Mutating a nanobody against a plant C2 domain-containing protein

The target, a C2 domain-containing protein from Mesangiospermae (possibly one domain of it): MPGTTYRCFSCLRVVSLVPLQLATAQGYAHRVKIEPSSLQYAILRHRRSASPTSVLQAMVPEMLGLLKVKVQRGFNLAVRDFWSSDPYVIVKMGKQKLKTRVVRRNTNPVWNEELTLSVEDPNLPVRLEVFDKDTFSLDDPMGRAEFDIRMLVEAVKMKLEGLPNGTIITTVTPCRKNCLAEVSRVYWSDGEVFQDLILRLRDVERGEVELKLRWVSTQSSRDL

The starting binder, a 120-residue nanobody: EVQLVESGGGLVQPGGSLRLSCTTSTSLFSEFTMGWYRQAPGKQRELVASIFSSGRARYADSMKGRFTISRDNARNTVFLEMNNLTTEDTAVYYCNARRGPWSPDDYDYWGQGTQVTVSS

Predicted structure:
């Protein structure tokens, strides 16, 4: 059993995009408060919509972009159901939680499923958990891992163009402080930046998961 | 356009051995993760072994330590040595290549397969 949880990524920085006092019972008082926060003041100056959705968007943390996490496959995942497992993957970042479909009776599953995260702070770790789907009890854990996306985001900031597809921009090497099982490559292809990850699962006797990351900038996101 | 050509399959008696080869035409072979999969009639294709560009090999647990994957980057070839074969190893064996996860169309490259038949 692993003793101390070895953190694969610990440089967590939460950008304080303070939720305004919109959740209080005082109605719209938060929008008129003098100097309660710079975010609230900016929201009041830019809000022309009567739509509650527009107000809620102005209250949510500022989005940097979208992270597409393709959960490709697992390898030699732990056995939890008689002779096999029914694995699925949960991916978390901040308050977001997404999961893949279940692949039944397979410890070498192929999901090839793309999950989308909204990214406010690129320094937050992305956490991954693998579970066995149980019919008669709570799902059994099959290990976990985490990774950071800073190198991916830094590569996007370079705004590279005109490179041969598959050009490697940078690499991240396995070490004790990360969950990498192999060198992770950040690469450019046809105007997009990708990163491959092979993660060794922690808190479990075995198993690896393969991911492919892609960054998507949106019109509503802040500039990098 | 990565082309993969498997060879070395055939008929072998139980307890016998075979060595499969897979050669690729691409000059980028050393960047690929190479693998062997197999598919028996009526069954799903399953992983047998893979080998990273680093040379680190992975084997599906079900192979019982009887199989060895290796690569020769100078000859753009990946091998699978199969020992102590049983009738349960009868399948079409496919070579697989992934040039890291970079591909814009997200596809693995596959060979046409080579038949391995274990029969007395």
């Amino acid at each position: 059993m692993p003793g101390t949880t070895y953190r694969c990524f610990s440089c967590l920085r939460v950008v304080s995009l303070v939720p305004l006092q919109l959740a209080t019972a005082q109605g719209y008082a938060h929008r008129v408060k003098i100097e309660p926060s710079s975010l609230q003041y900016a929201i009041l100056r830019h809000r022309r919509s009567a739509s509650p959705t527009s107000v809620l968007q102005a209250m949510v943390p500022e989005m940097l972009g979208l992270l597409k996490v393709k959960v490709q496959r697992g390898f030699n995942l732990a056995v939890r159901d008689f002779w096999s497992s029914d694995p699925y993957v949960i991916v978390k970042m901040g308050k977001q939680k997404l999961k893949t479909r279940v692949v039944r009776r397979n410890t070498n599953p192929v999901w090839n499923e793309e999950l989308t995260l909204s990214v406010e702070d690129p320094n937050l770790p992305v956490r991954l958990e693998v579970f066995d789907k149980d019919t008669f009890s709570l799902d059994d854990p099959m290990g976990r891992a985490e990774f950071d996306i800073r190198m991916l985001v830094e590569a996007v900031k370079m705004k590279l163009e005109g490179l041969p597809n598959g050009t490697i921009i940078t690499t991240v090497t396995p070490c004790r402080k990360n969950c990498l099982a192999e060198v992770s490559r950040v690469y450019w292809s046809d105007g997009e930046v990708f990163q491959d990850l092979i993660l060794r699962l922690r808190d479990v006797e075995r198993g690896e998961v393969e991911l492919k990351l892609r960054w998507v900038s949106t019109q509503s996101s802040r500039d990098l | 356009e990565v082309q993969l050509v498997e060879s070395g399959g055939g008929l072998v008696q139980p307890g016998g051995s075979l060595r499969l080869s897979c050669t690729t035409s691409t000059s980028l072979f050393s960047e690929f993760t190479m693998g062997w999969y197999r598919q028996a009639p009526g069954k799903q294709r399953e992983l047998v072994a893979s080998i990273f560009s680093s040379g680190r090999a992975r084997y599906a647990d079900s192979m019982k330590g009887r199989f060895t994957i290796s690569r020769d980057n100078a000859r753009n070839t990946v091998f699978l040595e199969m020992n102590n074969l049983t009738t349960e190893d009868t399948a079409v064996y496919y070579c697989n290549a992934r040039r890291g996860p970079w591909s814009p169309d997200d596809y693995d490259y596959w060979g046409q397969g080579t038949q391995v038949t274990v029969s007395s």

The site lay mainly on the target's strands. It included basic residues (K70, R73, K212), acidic residues (E182, E208, E210) and hydrophobic ones (F75, I198). The nanobody met it chiefly through CDR2, CDR3 and a few framework residues. Numbering runs sequentially along each chain, without an antibody scheme.

All structures and outcomes here were computed, with predicted complexes judged at their interface, and none was measured. Each mutant was made from and compared with the baseline, the best design up to that point.

1. The first mutant combined E31R in CDR1 with P104W in CDR3. E31 had only grazed target R185, and P104 target S189. The mutant was a far better predicted binder and became the baseline. R31 hydrogen-bonded to the backbone of target G166. W104 packed against target K68, K70, E114, F194, K212, L213 and R214, with a hydrogen bond to E114 and another, through its backbone, to K70. An indole can lie against the aliphatic stems of lysine and arginine while donating a hydrogen bond, which probably suited this pocket, although the two mutations were not separated.

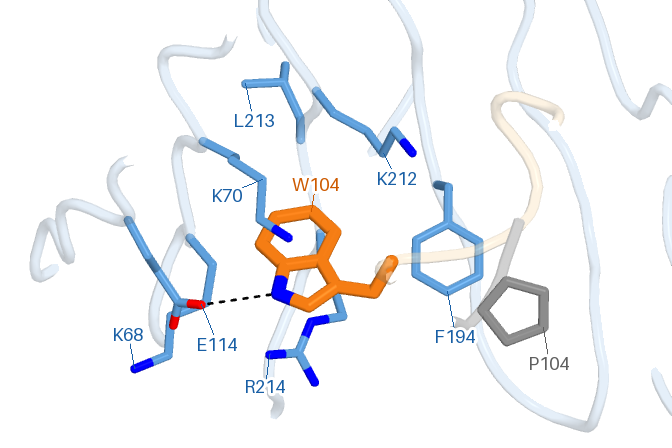
P104W beside target K68, K70, E114, F194 and K212, with the old side chain gray, the new one orange and target residues blue. These views use one predicted model apiece and draw its polar contacts as dashes; the description keeps to bonds found in a majority of the models.

2. W104M replaced the tryptophan in that pocket with a flexible side chain. This was expected to hurt. M104 touched only target E192 and F194 and lost both hydrogen bonds, while binder R98 gained one to target Q72. Hydrophobicity alone apparently could not replace the broad ring.

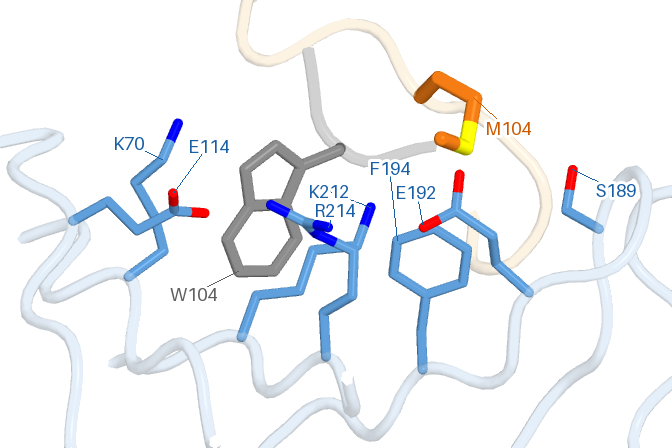
W104M with target K70, E114, E192, F194 and K212.

3. W104F put a smaller aromatic ring at the same pocket-filling position. The mutant was a much poorer predicted binder, and no reliable placement on the target emerged. Together with the methionine result, this suggested that tryptophan's size, its ring NH or both mattered.

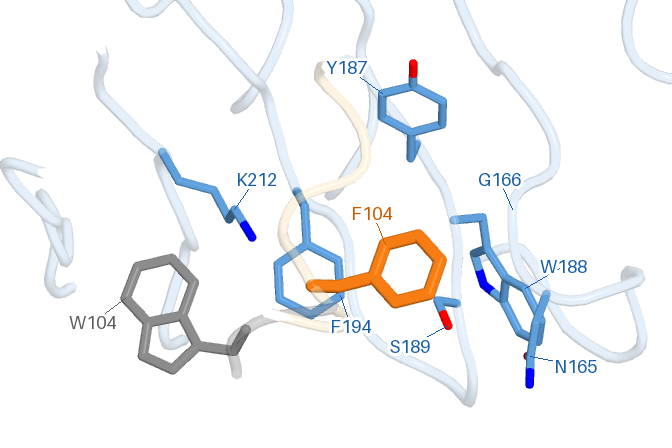
W104F laid onto the baseline pose, near target Y187, S189, F194 and K212.

4. S54G removed a CDR2 hydroxyl that hydrogen-bonded to target E182. Predicted binding was about unchanged, and the baseline stayed. G54 made no consistent contact, so the bond seemed dispensable, perhaps because binder R56 also engaged E182.

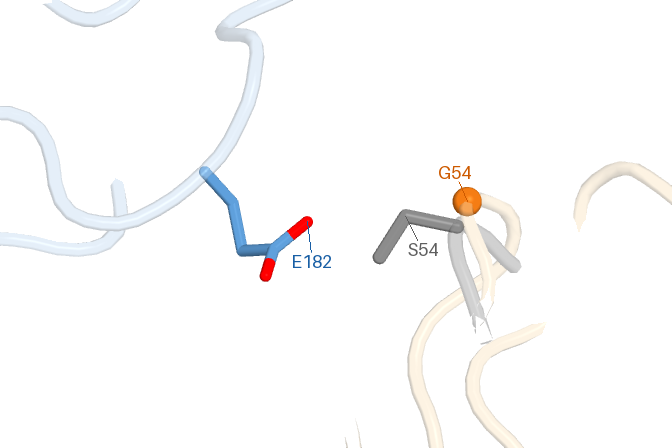
S54G next to target E182.

5. Y59A, P101K and D105T came together. The backbone of Y59 had hydrogen-bonded to target N76, P101 had rested on target Y187, and D105 had brushed target K70 and K212. The combination was expected to hurt badly. A59 and K101 kept those contacts and T105 still brushed K70, but the pose shifted and binder D108 lost its salt bridge to target R73. K101 also brought positive charge near target R185, a possible but unisolated cause.

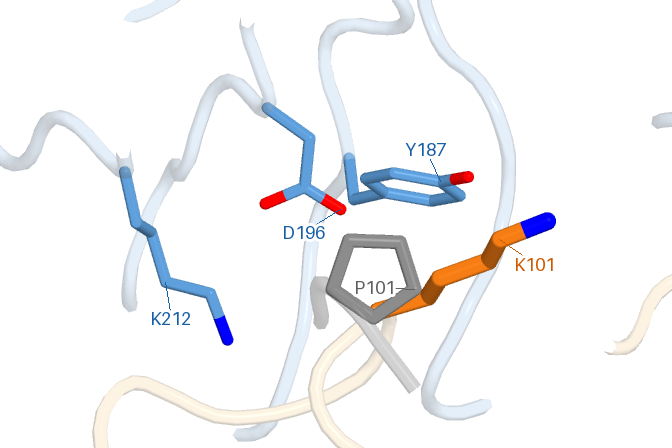
P101K with target Y187, D196 and K212.

6. R31Y and R56T exchanged two arginines. R31 had bonded to the backbone of target G166, while R56 had formed salt bridges with target E182 and E208. The result was a poorer predicted binder. Y31 packed on target I168 and made a backbone hydrogen bond to R185, but T56 hardly reached E182. Binder R58 also lost its bridge to target E210, and binder D61 its bond to target N76. Weaker pairing with the glutamates was a plausible explanation.

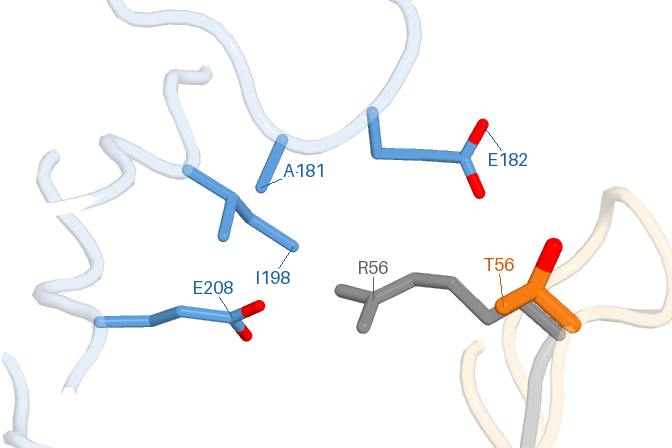
R56T near target E182, I198 and E208.

7. F52L changed a CDR2 residue that packed against target E182 and I198. It was expected to help and was carried forward. L52 kept both partners, and binder L47 gained contact with target N108. Leucine may have fitted more comfortably, but such similar contacts did not clearly explain the gain.

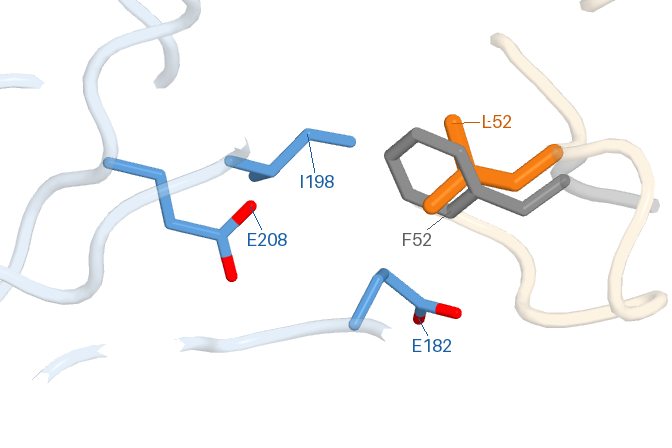
F52L with target E182, I198 and E208.

8. R98Y, R99G and W102A remodelled CDR3. R98 had formed a salt bridge with target E210 while pressing against the like-charged target R73. R99 had no stable partner, and W102 had lain on target G166 and Y187, its backbone bonded to S189. This mutant was a better predicted binder and became the baseline. Y98 packed on R73 and E210 and hydrogen-bonded to E210, whereas G99 and A102 touched the target only lightly. Binder R31 and Y37 gained packing on target I168 and V110, respectively, though backbone bonds to target N76 were lost. Tyrosine plausibly satisfied E210 without repelling R73, but the credit belonged to the three mutations jointly.

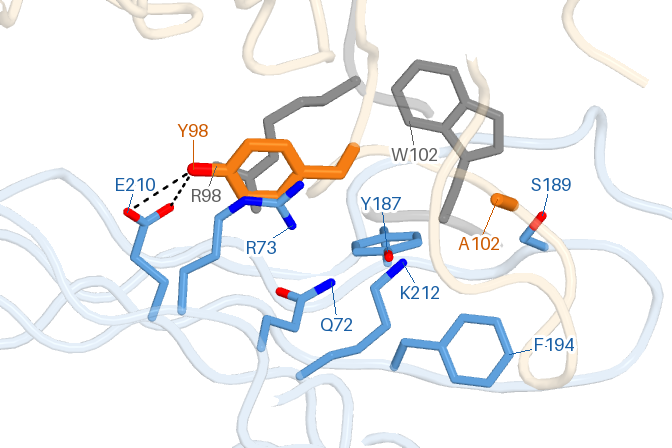
R98Y and W102A among target R73, Y187, S189, F194 and E210.

9. R58H was paired with N96R. R58 had packed on target F75 and bridged to E208 and E210, and N96 had hydrogen-bonded to target R73. The pair was expected to hurt severely. The nanobody adopted a different pose, with H58 bonded to the backbone of target V79 and R96 near target R144, another positive charge. Losing the bridges or putting arginine beside R73 could each have disfavored the original pose.

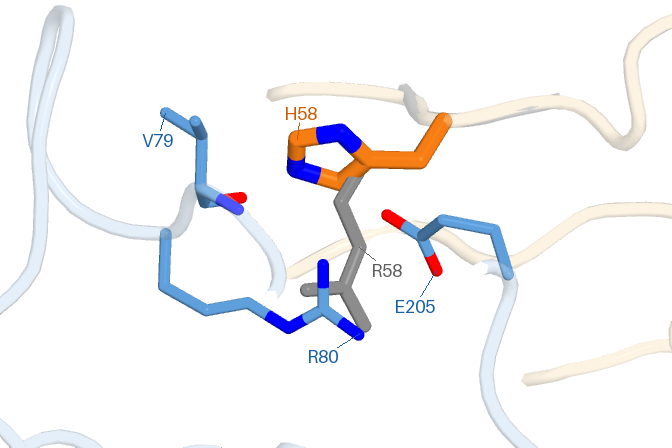
R58H near target V79, R80 and E205, with the old binder laid onto the new pose.

10. R58W alone altered the arginine that touched target F75, E208 and E210. It gave a far poorer predicted binder. W58 still packed on F75 but made no salt bridges. Binder Y98 gained contacts with target Q72 and N112, while binder Y37, L47 and S53 each lost one. Packing apparently could not substitute for charge pairing here.

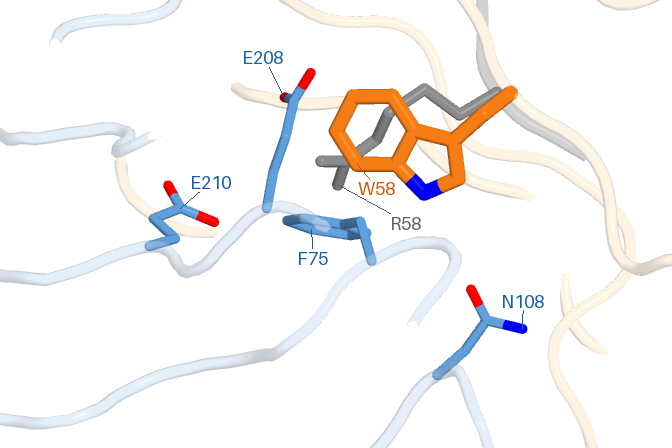
R58W with target F75, N108, E208 and E210.

11. The next mutant carried R56N, G100A and D108E. R56 had bridged to target E182 and E208, and the backbone of G100 had bonded to target Y187 and K212. D108 had paired with target R73 and hydrogen-bonded to N112. These mutations were expected to hurt greatly. The pose shifted, with A100 keeping its bonds, N56 holding only E182 and E108 scarcely touching R73. New CDR3 contacts did not compensate, probably because salt bridges had gone at both 56 and 108.

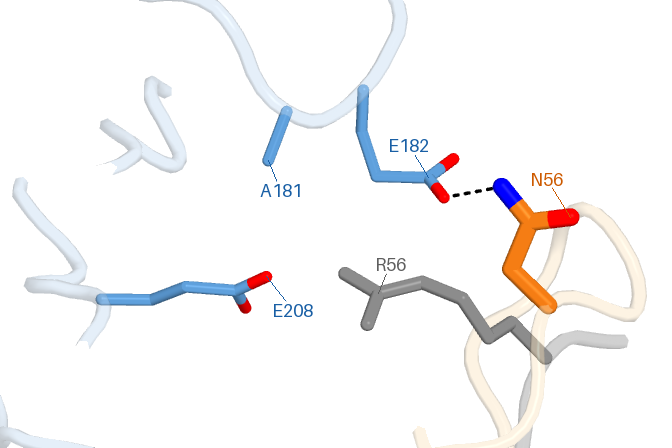
R56N near target A181, E182 and E208.

12. Y59N, N96R and Y107W were combined. Y59 had grazed target F75, N96 had bonded to target R73, and Y107 had packed on target K70 and N112. Predicted binding was much poorer, and no dependable pose was found. Repulsion between R96 and target R73 would fit both mutants containing N96R, but it was never tested alone.

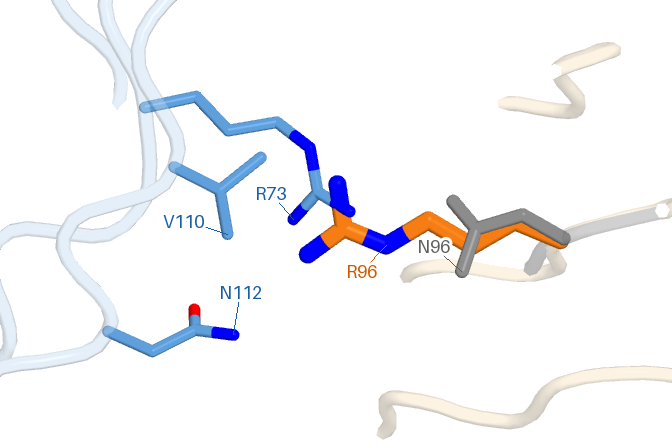
N96R laid onto the baseline pose, beside target R73, V110 and N112.

13. L28A, Y98H and Y107W changed three packing residues. L28 had touched target N165, Y98 target R73 and E210, and Y107 target K70 and N112. The set was expected neither to help nor to hurt appreciably, so the baseline stayed. A28 lost its contact, H98 still packed on R73 and bonded to E210, and W107 added target Q72. Binder G100 and D106 each lost a backbone bond. These positions seemed tolerant, although gains and losses might have cancelled.

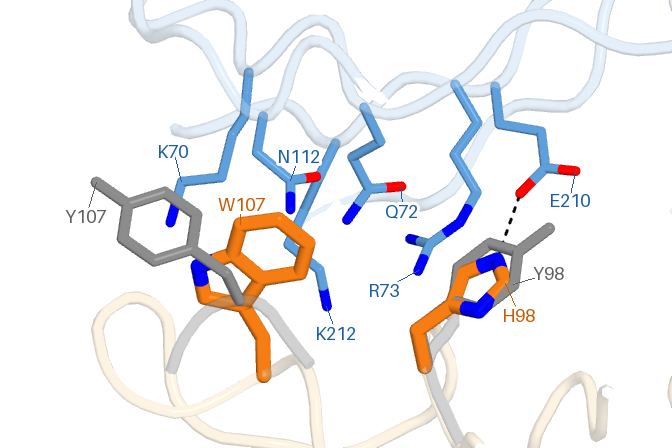
Y107W and Y98H with target K70, Q72, R73, N112 and E210, the old binder laid onto the new pose.

14. R56G, R58K and Y107R altered both arginines facing target E182, E208 and E210, plus the tyrosine on target K70 and N112. The mutant was a far poorer predicted binder and could not be placed with confidence. It had lost a positive charge at 56 and added one near K70, so lysine at 58 could not be judged separately.

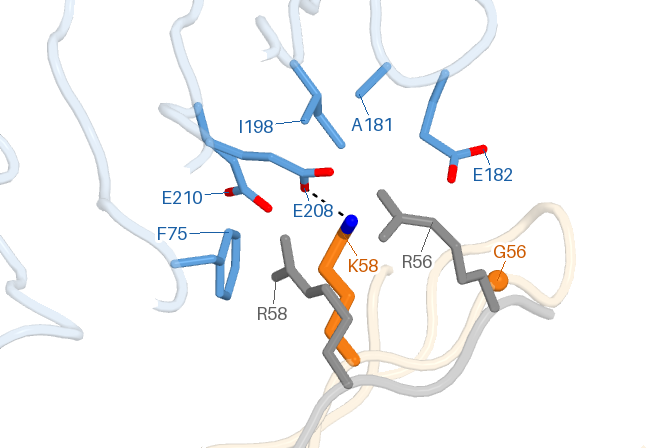
R58K and R56G with target F75, E182, E208 and E210.

15. D108Y replaced the aspartate that paired with target R73 and bonded to N112. It was expected to hurt. Y108 hydrogen-bonded to R73 and packed on target R73, V110 and N112, but the salt bridge was gone. Binder Y98 gained a bond to R73 as binder N96 lost one. Given the earlier glutamate mutant, a short acidic side chain seemed to suit this position.

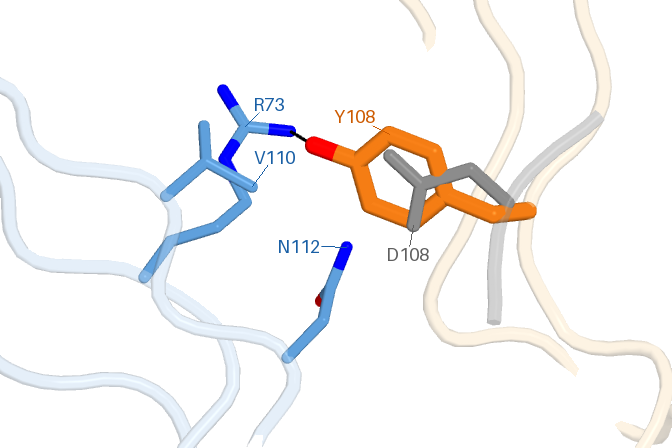
D108Y with target R73, V110 and N112.

16. R56Y changed only the arginine bridging target E182 and E208. The outcome was a much poorer predicted binder. Y56 packed on E182 and hydrogen-bonded to E208, and the binder regained backbone bonds to target N76. A neutral side chain thus reached both glutamates without replacing arginine, suggesting that the charge mattered.

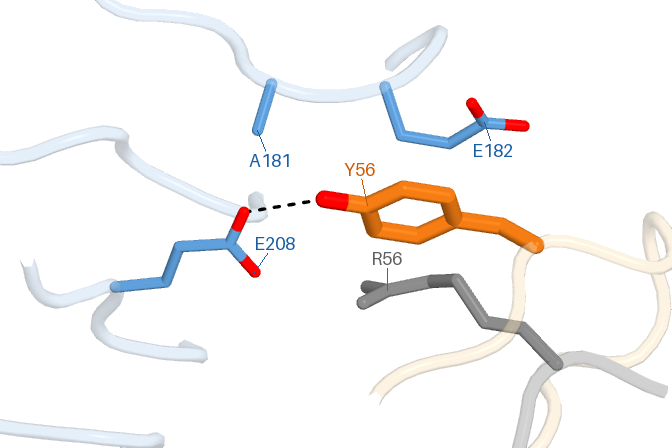
R56Y near target A181, E182 and E208.

The best design was mutant 8, a far better predicted binder than the start, with a confidently modelled interface. It carried E31R, F52L, R98Y, R99G, W102A and P104W.

Final sequence: EVQLVESGGGLVQPGGSLRLSCTTSTSLFSRFTMGWYRQAPGKQRELVASILSSGRARYADSMKGRFTISRDNARNTVFLEMNNLTTEDTAVYYCNAYGGPASWDDYDYWGQGTQVTVSS

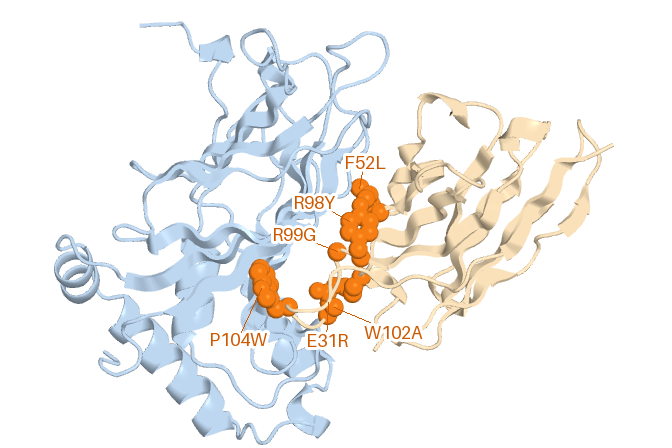
The final complex, with the target pale blue, the binder pale orange and side chains that differ from the start as orange spheres.

The predictions favored tryptophan at binder position 104, in the pocket around target K70, E114, F194 and K212. They also favored arginines at 56 and 58 against target E182, E208 and E210, and aspartate at 108 against target R73. Leucine was preferred to phenylalanine at 52. A neutral, hydrogen-bonding ring appeared to suit 98, while S54 was dispensable. The changes to avoid were shrinking W104, trading those salt bridges for aromatic packing and, less certainly, adding positive charge at 96, 101 or 107, near the target's own basic residues.